# Reshaping a nanobody against an N-acetyltransferase

The target is an N-acetyltransferase from a Clostridiales bacterium.

Target sequence: MDEVSIEFKGNKSVAFVGDSEIGVCEFNVLDGKWIIVHTEVNSNYRGSGIAKKLLDRVVAEARNKNIKIIPKCEYAIKVMVGKNEYSDVIE

Starting nanobody, numbered sequentially along the chain: QVQLVESGGGLVQAGGSLRLSCAASGYTSGIKIMGWYRQAPGKERELVAGILIRSGYTYYADSVKGRFTISRDNAKNTVYLQMNSLKPEDTAVYYCAAYAKVRTYQWYWGQGTQVTVSS

Predicted complex (target, then binder):
């Protein structure tokens, strides 16, 4: 119903509805790699695929920069570890 | 409104040890990550070590693995960086950092503490 936009901002992707931040996927840069440390979506917007969009925005940026990802938050581990879709970007 | 206060910096000879402490106060219930960064003269600030509060997962820059240990006490609002086998290359201002939600998620930073390792 509400239009959600995803932006990549420094060390994170962020989901917005209007000016309101409603979700985030945060990473730390460590020795040229990205460690995904936190993913969260506002409870009013869960179940809409926004966490996947946030994660995939980070993944897309890492692919474009030829950077490897280490998933360490619960969501990122669940979605990425052991999945062929992400085998090219996981360290 | 998370305040971070570092302590434990100083001058030490190569091969020596220091222990840095970082006490968090204010709205600490939303802290998800704490960590240590450092910045040497003429260089960019770099991550040294971090800890995920919920899982306890710790991570380290390759340059400090095996020498530095990040830990948290049972009171939970203080993290430490035990720095052993110090090298002149470890000379930097060390900053404590916390990733926390007050209204939105953001990083909070201490004022920094100087570590100088003489050869």
């Amino acid at each position: 119903m509400d239009e959600v936009s995803i932006e990549f901002k420094g060390n994170k992707s962020v989901a917005f509805v209007g000016d309101s931040e409603i979700g985030v996927c945060e990473f730390n840069v460590l020795d040229g790699k990205w460690i995904i440390v936190h993913t969260e979506v506002n409870s009013n917007y869960r179940g809409s695929g926004i966490a996947k969009k946030l994660l995939d925005r980070v993944v897309a940026e890492a692919r474009n920069k030829n950077i490897k990802i280490i998933p360490k938050c619960e969501y990122a581990i669940k979605v990425m570890v052991g999945k062929n879709e992400y085998s090219d970007v996981i360290e | 409104q998370v305040q971070l206060v570092e302590s434990g910096g100083g001058l030490v000879q190569a091969g020596g040890s220091l222990r840095l402490s970082c006490a968090a106060s204010g709205y600490t219930s939303g802290i998800k990550i704490m960590g240590w960064y450092r910045q040497a003269p003429g260089k960019e600030r770099e991550l040294v070590a971090g800890i995920l509060i919920r899982s306890g997962y710790t991570y380290y820059a390759d340059s400090v693995k095996g020498r530095f240990t990040i830990s948290r006490d049972n009171a939970k609002n203080t993290v430490y960086l035990q720095m052993n086998s110090l090298k002149p290359e470890d000379t930097a201002v060390y900053y404590c950092a916390a990733y926390a939600k007050v209204r939105t998620y953001q990083w909070y930073w201490g004022q920094g503490t100087q570590v100088t390792v003489s050869s």

Every structure and outcome here is a computed prediction, and nothing has been measured.

## CDR3 and CDR1 around target V37 and H38

Would Y105L in the binder's CDR3 hurt how it sticks to the target? Yes, it is predicted to hurt badly. Y105 lies against target V24, H38 and E40 and hydrogen bonds to the last two. Leucine has neither the ring nor the hydroxyl, which may be why this variant finds no reliable placement on the target.

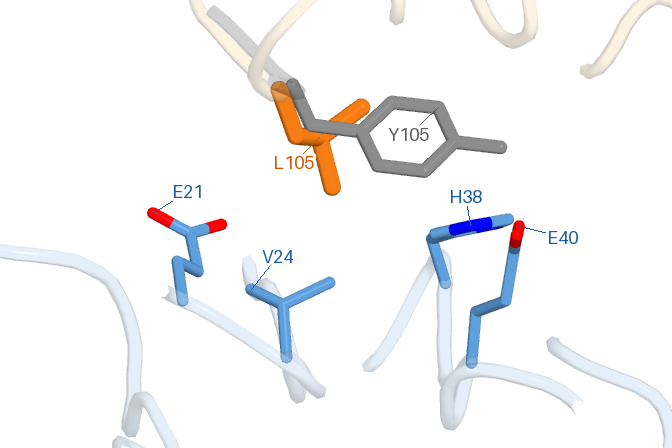
Y105L laid onto the starting pose, with the old side chain gray, the new one orange, and target E21, V24, H38 and E40 blue. Throughout, dashed lines are the polar contacts of just the one model drawn; the text goes by what most predictions agree on, which may be fewer bonds.

What happens to binding when CDR1 carries I33V? It probably improves greatly, and this variant becomes the current lead. Isoleucine and valine both rest against target V37, so the contacts do not explain the gain. Valine, shorter by one carbon, may simply fit this hydrophobic spot more comfortably.

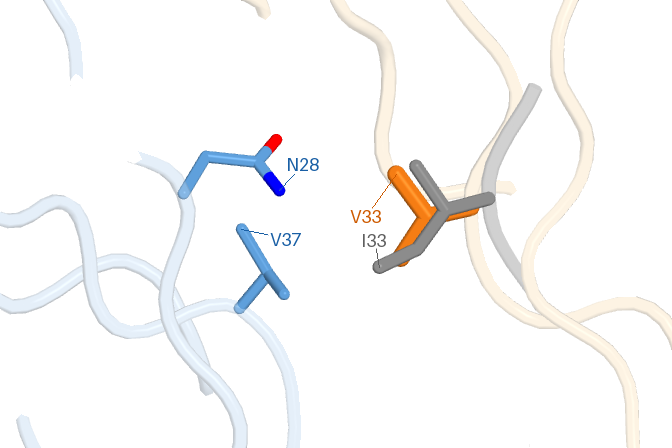
I33V beside target N28 and V37.

Does K32S, next door, give the target a stronger partner than the current lead? No, a much weaker one is predicted. K32 leans on target H38, whereas the serine variant has no dependable binding position. The reach of lysine may matter in this version of the binder.

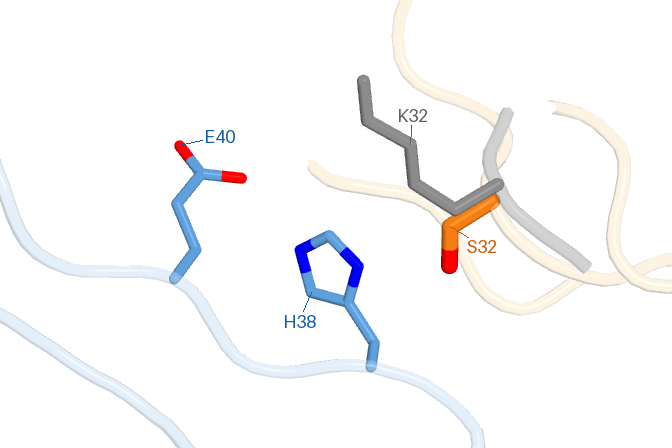
K32S overlaid on the lead's pose, near target H38 and E40.

Would the Y99S variant be preferred for engaging the target? No, the current lead is expected to bind far better. Y99, in CDR3, hydrogen bonds to target E26 and presses against both E26 and H38. Serine is probably too short to span them, and the modelled complex becomes uncertain.

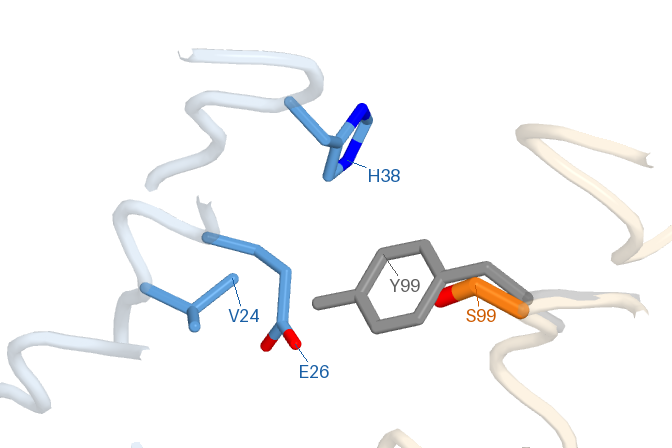
Y99S overlaid on the lead's pose, near target V24, E26 and H38.

## CDR2 beside target K72 and E74

Does combining R54K and Y57Q raise, lower or preserve binding? It raises predicted binding, and both substitutions join I33V in the current lead. R54 has no consistent contact in the preceding lead, while K54 grazes target E74. Y57 rests on target I77, whereas Q57 lies against target K72 and hydrogen bonds to it, as a polar amide readily can.

Elsewhere, binder T58 gains a backbone hydrogen bond to target K72, and binder T104 loses its packing against target E21. The new bonds may account for the improvement, but neither substitution can be credited alone.

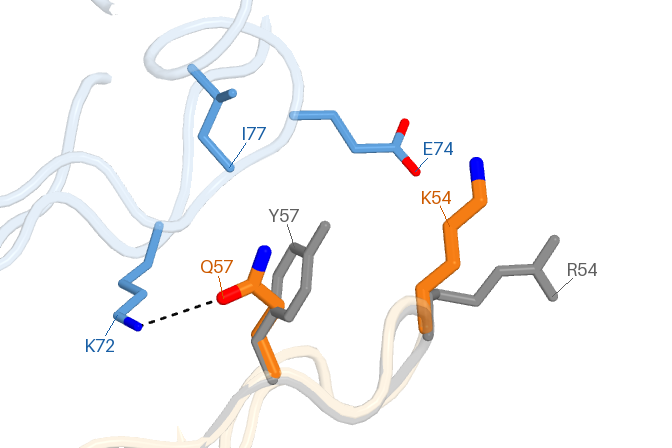
Y57Q and R54K with target K72, E74 and I77.

## Binder position 99 and the neighbouring loops

Would Y99L hurt the binder's hold on the target? Yes, it is predicted to hurt severely, leaving no convincing complex. Leucine offers more hydrophobic bulk than serine, but it cannot hydrogen bond to target E26 or present a flat ring to target H38. Bulk alone seems insufficient here.

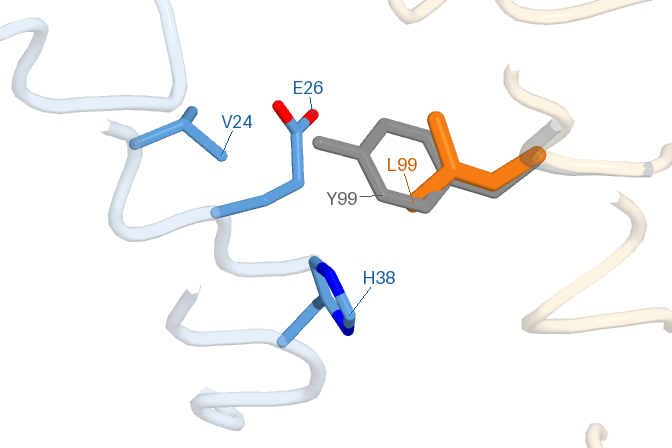
Y99L overlaid on the lead's pose, near target V24, E26 and H38.

What happens when the binder carries V33F, K54T, T58W and Y99H together? Binding probably deteriorates sharply. In the current lead, these positions respectively touch target V37, brush E74, bond through the backbone to K72, and engage E26 and H38. The variant cannot be placed reliably. Crowding by the larger rings and loss of the tyrosine are both plausible causes, and this step cannot separate them.

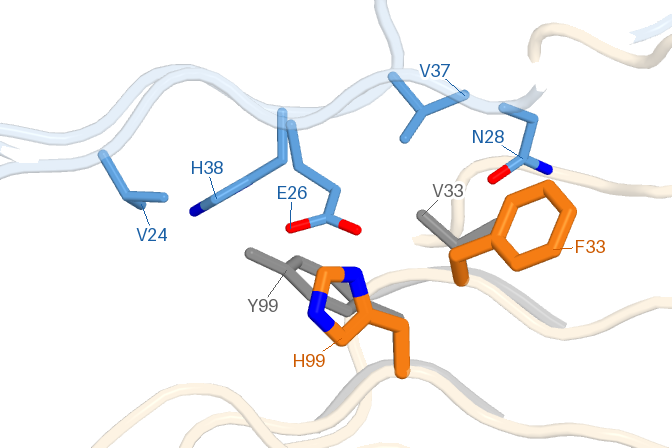
Y99H and V33F overlaid on the lead's pose, near target V24, E26, N28, V37 and H38.

Does the set V33W, K54H, T58K and Y99H make a stronger partner? No, a weaker one is predicted, and it docks differently. Binder W33 and H99 both settle against target Y45, with H99 hydrogen bonding to it, in place of the old contacts with target V37, E26 and H38. Binder H54 and K58 find no lasting partners, giving up target E74 and K72. The new arrangement apparently does not repay those losses.

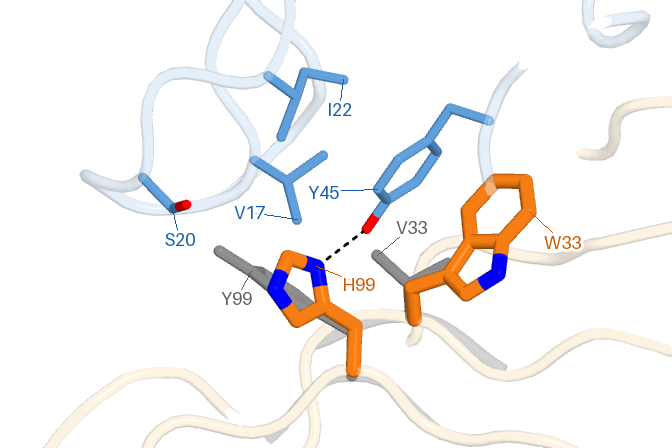
Y99H and V33W, with the old binder laid onto the new pose, near target V17, S20, I22 and Y45.

## CDR3 around target H38 and E40

Would a variant with Q57Y and Y105L be preferred? No, the current lead should bind far better. This step removes both the glutamine that bonds to target K72 and the tyrosine that bonds to target H38 and E40, and no trustworthy arrangement emerges. Since earlier leads accommodate Y57, suspicion falls mainly on Y105L.

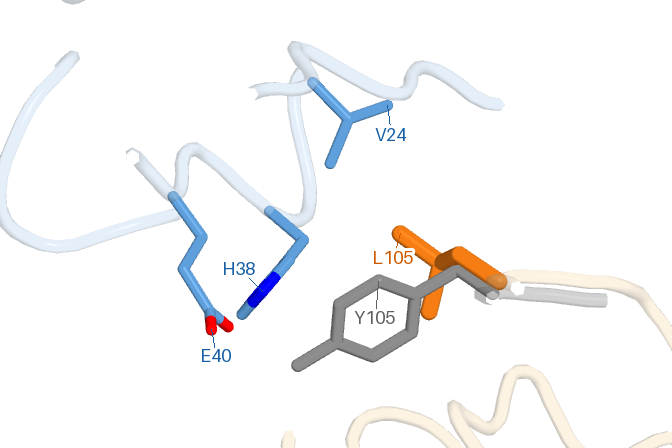
Y105L from the paired variant, overlaid on the lead's pose near target V24, H38 and E40.

Does Y105L alone raise, lower or preserve binding in the current lead? It lowers predicted binding steeply. Without the tyrosine's contacts to target V24, H38 and E40, the binder's position is again unresolved. The substitutions adopted so far evidently do not compensate.

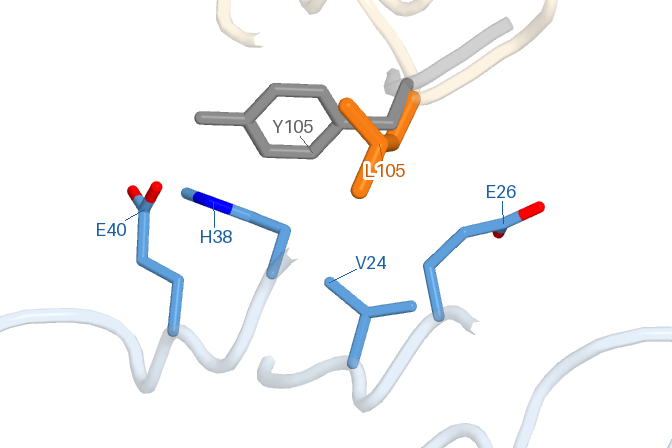
Y105L overlaid on the lead's pose, near target V24, E26, H38 and E40.

Would K101T hurt how the binder sticks? Yes, a large loss is predicted, with no well-defined complex. K101 forms a salt bridge with target E40 in the starting design but only skims it in the current lead. So faint a contact hardly explains the loss, although a positive charge may still attract the glutamate across a gap.

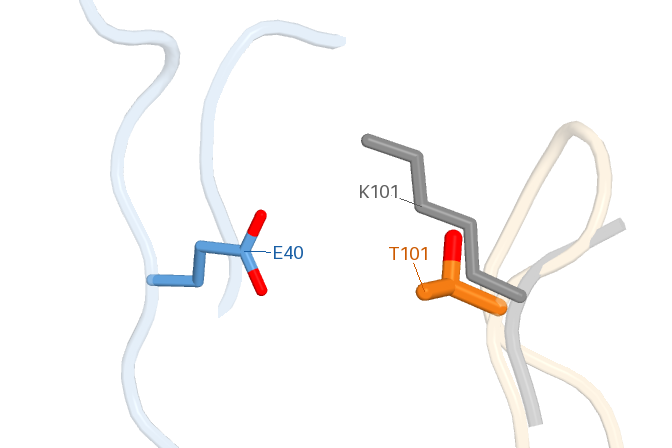
K101T overlaid on the lead's pose, near target E40.

What happens to binding with Y105T? It probably deteriorates greatly. T105 only just reaches target E40, and the tyrosine's hydrogen bonds and its packing against target V24 and H38 disappear. A hydroxyl on so short a side chain seems a poor replacement.

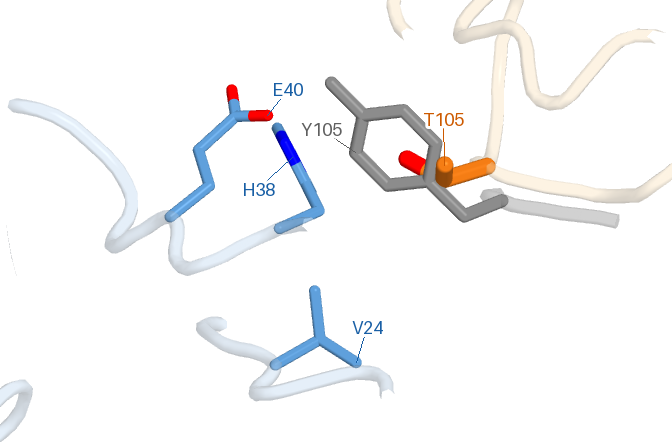
Y105T with target V24, H38 and E40.

## Aromatic side chains over target E26 and N28

Do Y59F, T104V, Y105S and W107F together give the target a stronger partner? No, a far weaker one is expected, with no clear docking position. In the current lead, Y59 of CDR2 hydrogen bonds to target N28 and covers target L30, I35, V37 and K72. Binder W107 bonds to target E26 and rests on N28, while binder T104 merely brushes target E21.

The phenylalanines cannot make those side-chain hydrogen bonds, and S105 lacks the ring that meets target V24, H38 and E40. Any of these losses could contribute.

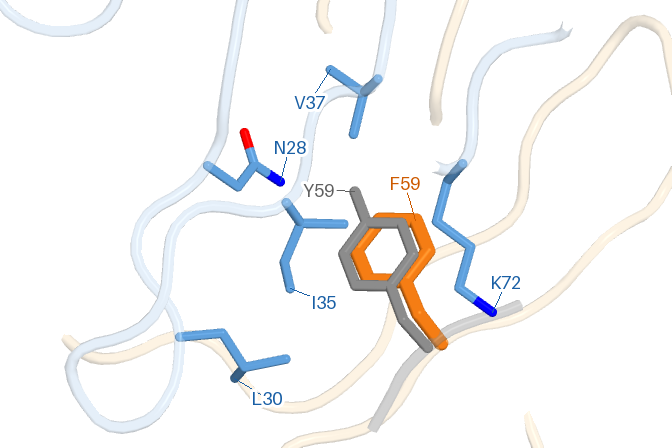
Y59F overlaid on the lead's pose, near target N28, L30, I35, V37 and K72.

Would the variant carrying Y59N and Y99F be preferred? No, the current lead is predicted to bind much better, and the variant's placement is uncertain. Binder N59 stays polar but lacks a ring to cover target L30, I35 and V37. Binder F99 keeps its ring but has no hydroxyl for target E26. Either change, or both, could be responsible.

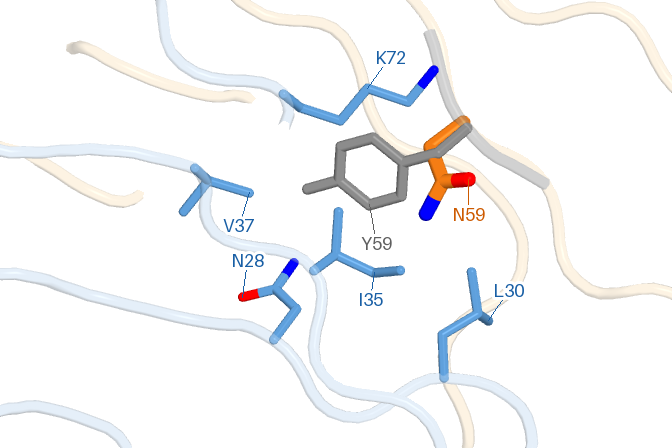
Y59N overlaid on the lead's pose, near target N28, L30, I35, V37 and K72.

## The loops facing target H38, E40 and K72

Does combining K32S, Q57Y, K101R and Y105L raise, lower or preserve binding? It raises predicted binding, and all four enter the current lead. S32 keeps lysine's contact with target H38 and adds a hydrogen bond to it. Y57 gives up glutamine's hydrogen bond but lies against target K72 and I77. R101 turns a glancing touch on target E40 into a salt bridge, while L105 retains only the packing against target H38.

K32S and Y105L each fare badly alone, as does Q57Y paired with Y105L. One reading is that S32 and R101 take over the polar contacts of Y105, so that leucine now suffices. K101R is never tested alone, so the credit belongs to the combination.

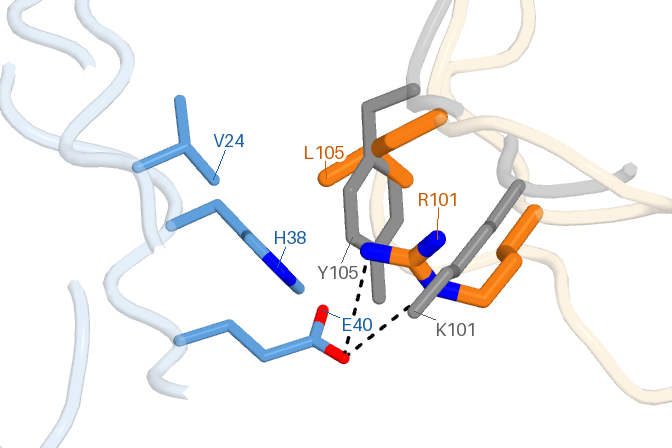
Y105L and K101R with target V24, H38 and E40.

Would T58I in CDR2 hurt the binder's grip? Yes, it is predicted to hurt greatly, and no reliable complex results. T58 reaches target K72 through a backbone hydrogen bond, which isoleucine could in principle keep, so the contacts leave this unexplained. Threonine may help maintain the local shape of the binder.

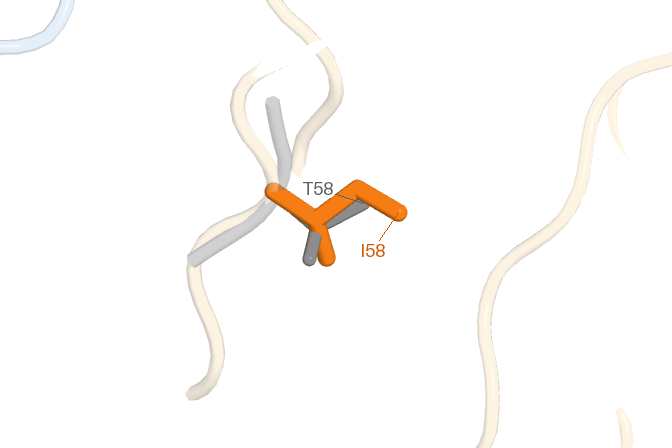
T58I overlaid on the lead's pose, with no target residue close enough to be drawn.

## The whole interface

The best design overall carries K32S, I33V, R54K, K101R and Y105L, with position 57 back at tyrosine. It is predicted to bind far better than the starting nanobody, and its interface is modelled with confidence.

Final sequence: QVQLVESGGGLVQAGGSLRLSCAASGYTSGISVMGWYRQAPGKERELVAGILIKSGYTYYADSVKGRFTISRDNAKNTVYLQMNSLKPEDTAVYYCAAYARVRTLQWYWGQGTQVTVSS

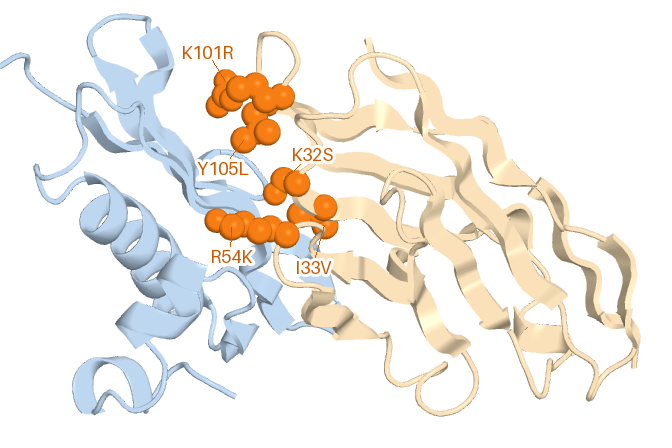
The final complex, with the target pale blue, the binder pale orange, and side chains that differ from the start as orange spheres.

What does this target want from a binder? The predictions favor aromatic side chains that also hydrogen bond: Y59 at target N28, and Y99 and W107 at target E26. The evidence is most direct for Y99, since the other two change only alongside other substitutions. A compact valine at binder position 33 suits target V37. Binder L47 and L52 add hydrophobic packing, and binder D62 meets target D31 and K33, though none of those three binder positions is varied.

The predictions also favor positive charges opposite the target's glutamates, with binder K54 at E74 and binder R101 at E40. Target H38 and E40 appear to need polar partners, supplied either by Y105 or by S32 and R101 alongside L105. Near target K72, binder position 57 can be tyrosine or glutamine, while position 58 is best left as threonine.

The changes to avoid, on these predictions, are replacing Y99, removing the charge at 101, introducing several bulky residues at once, and shrinking position 32 or 105 without other support for target H38 and E40.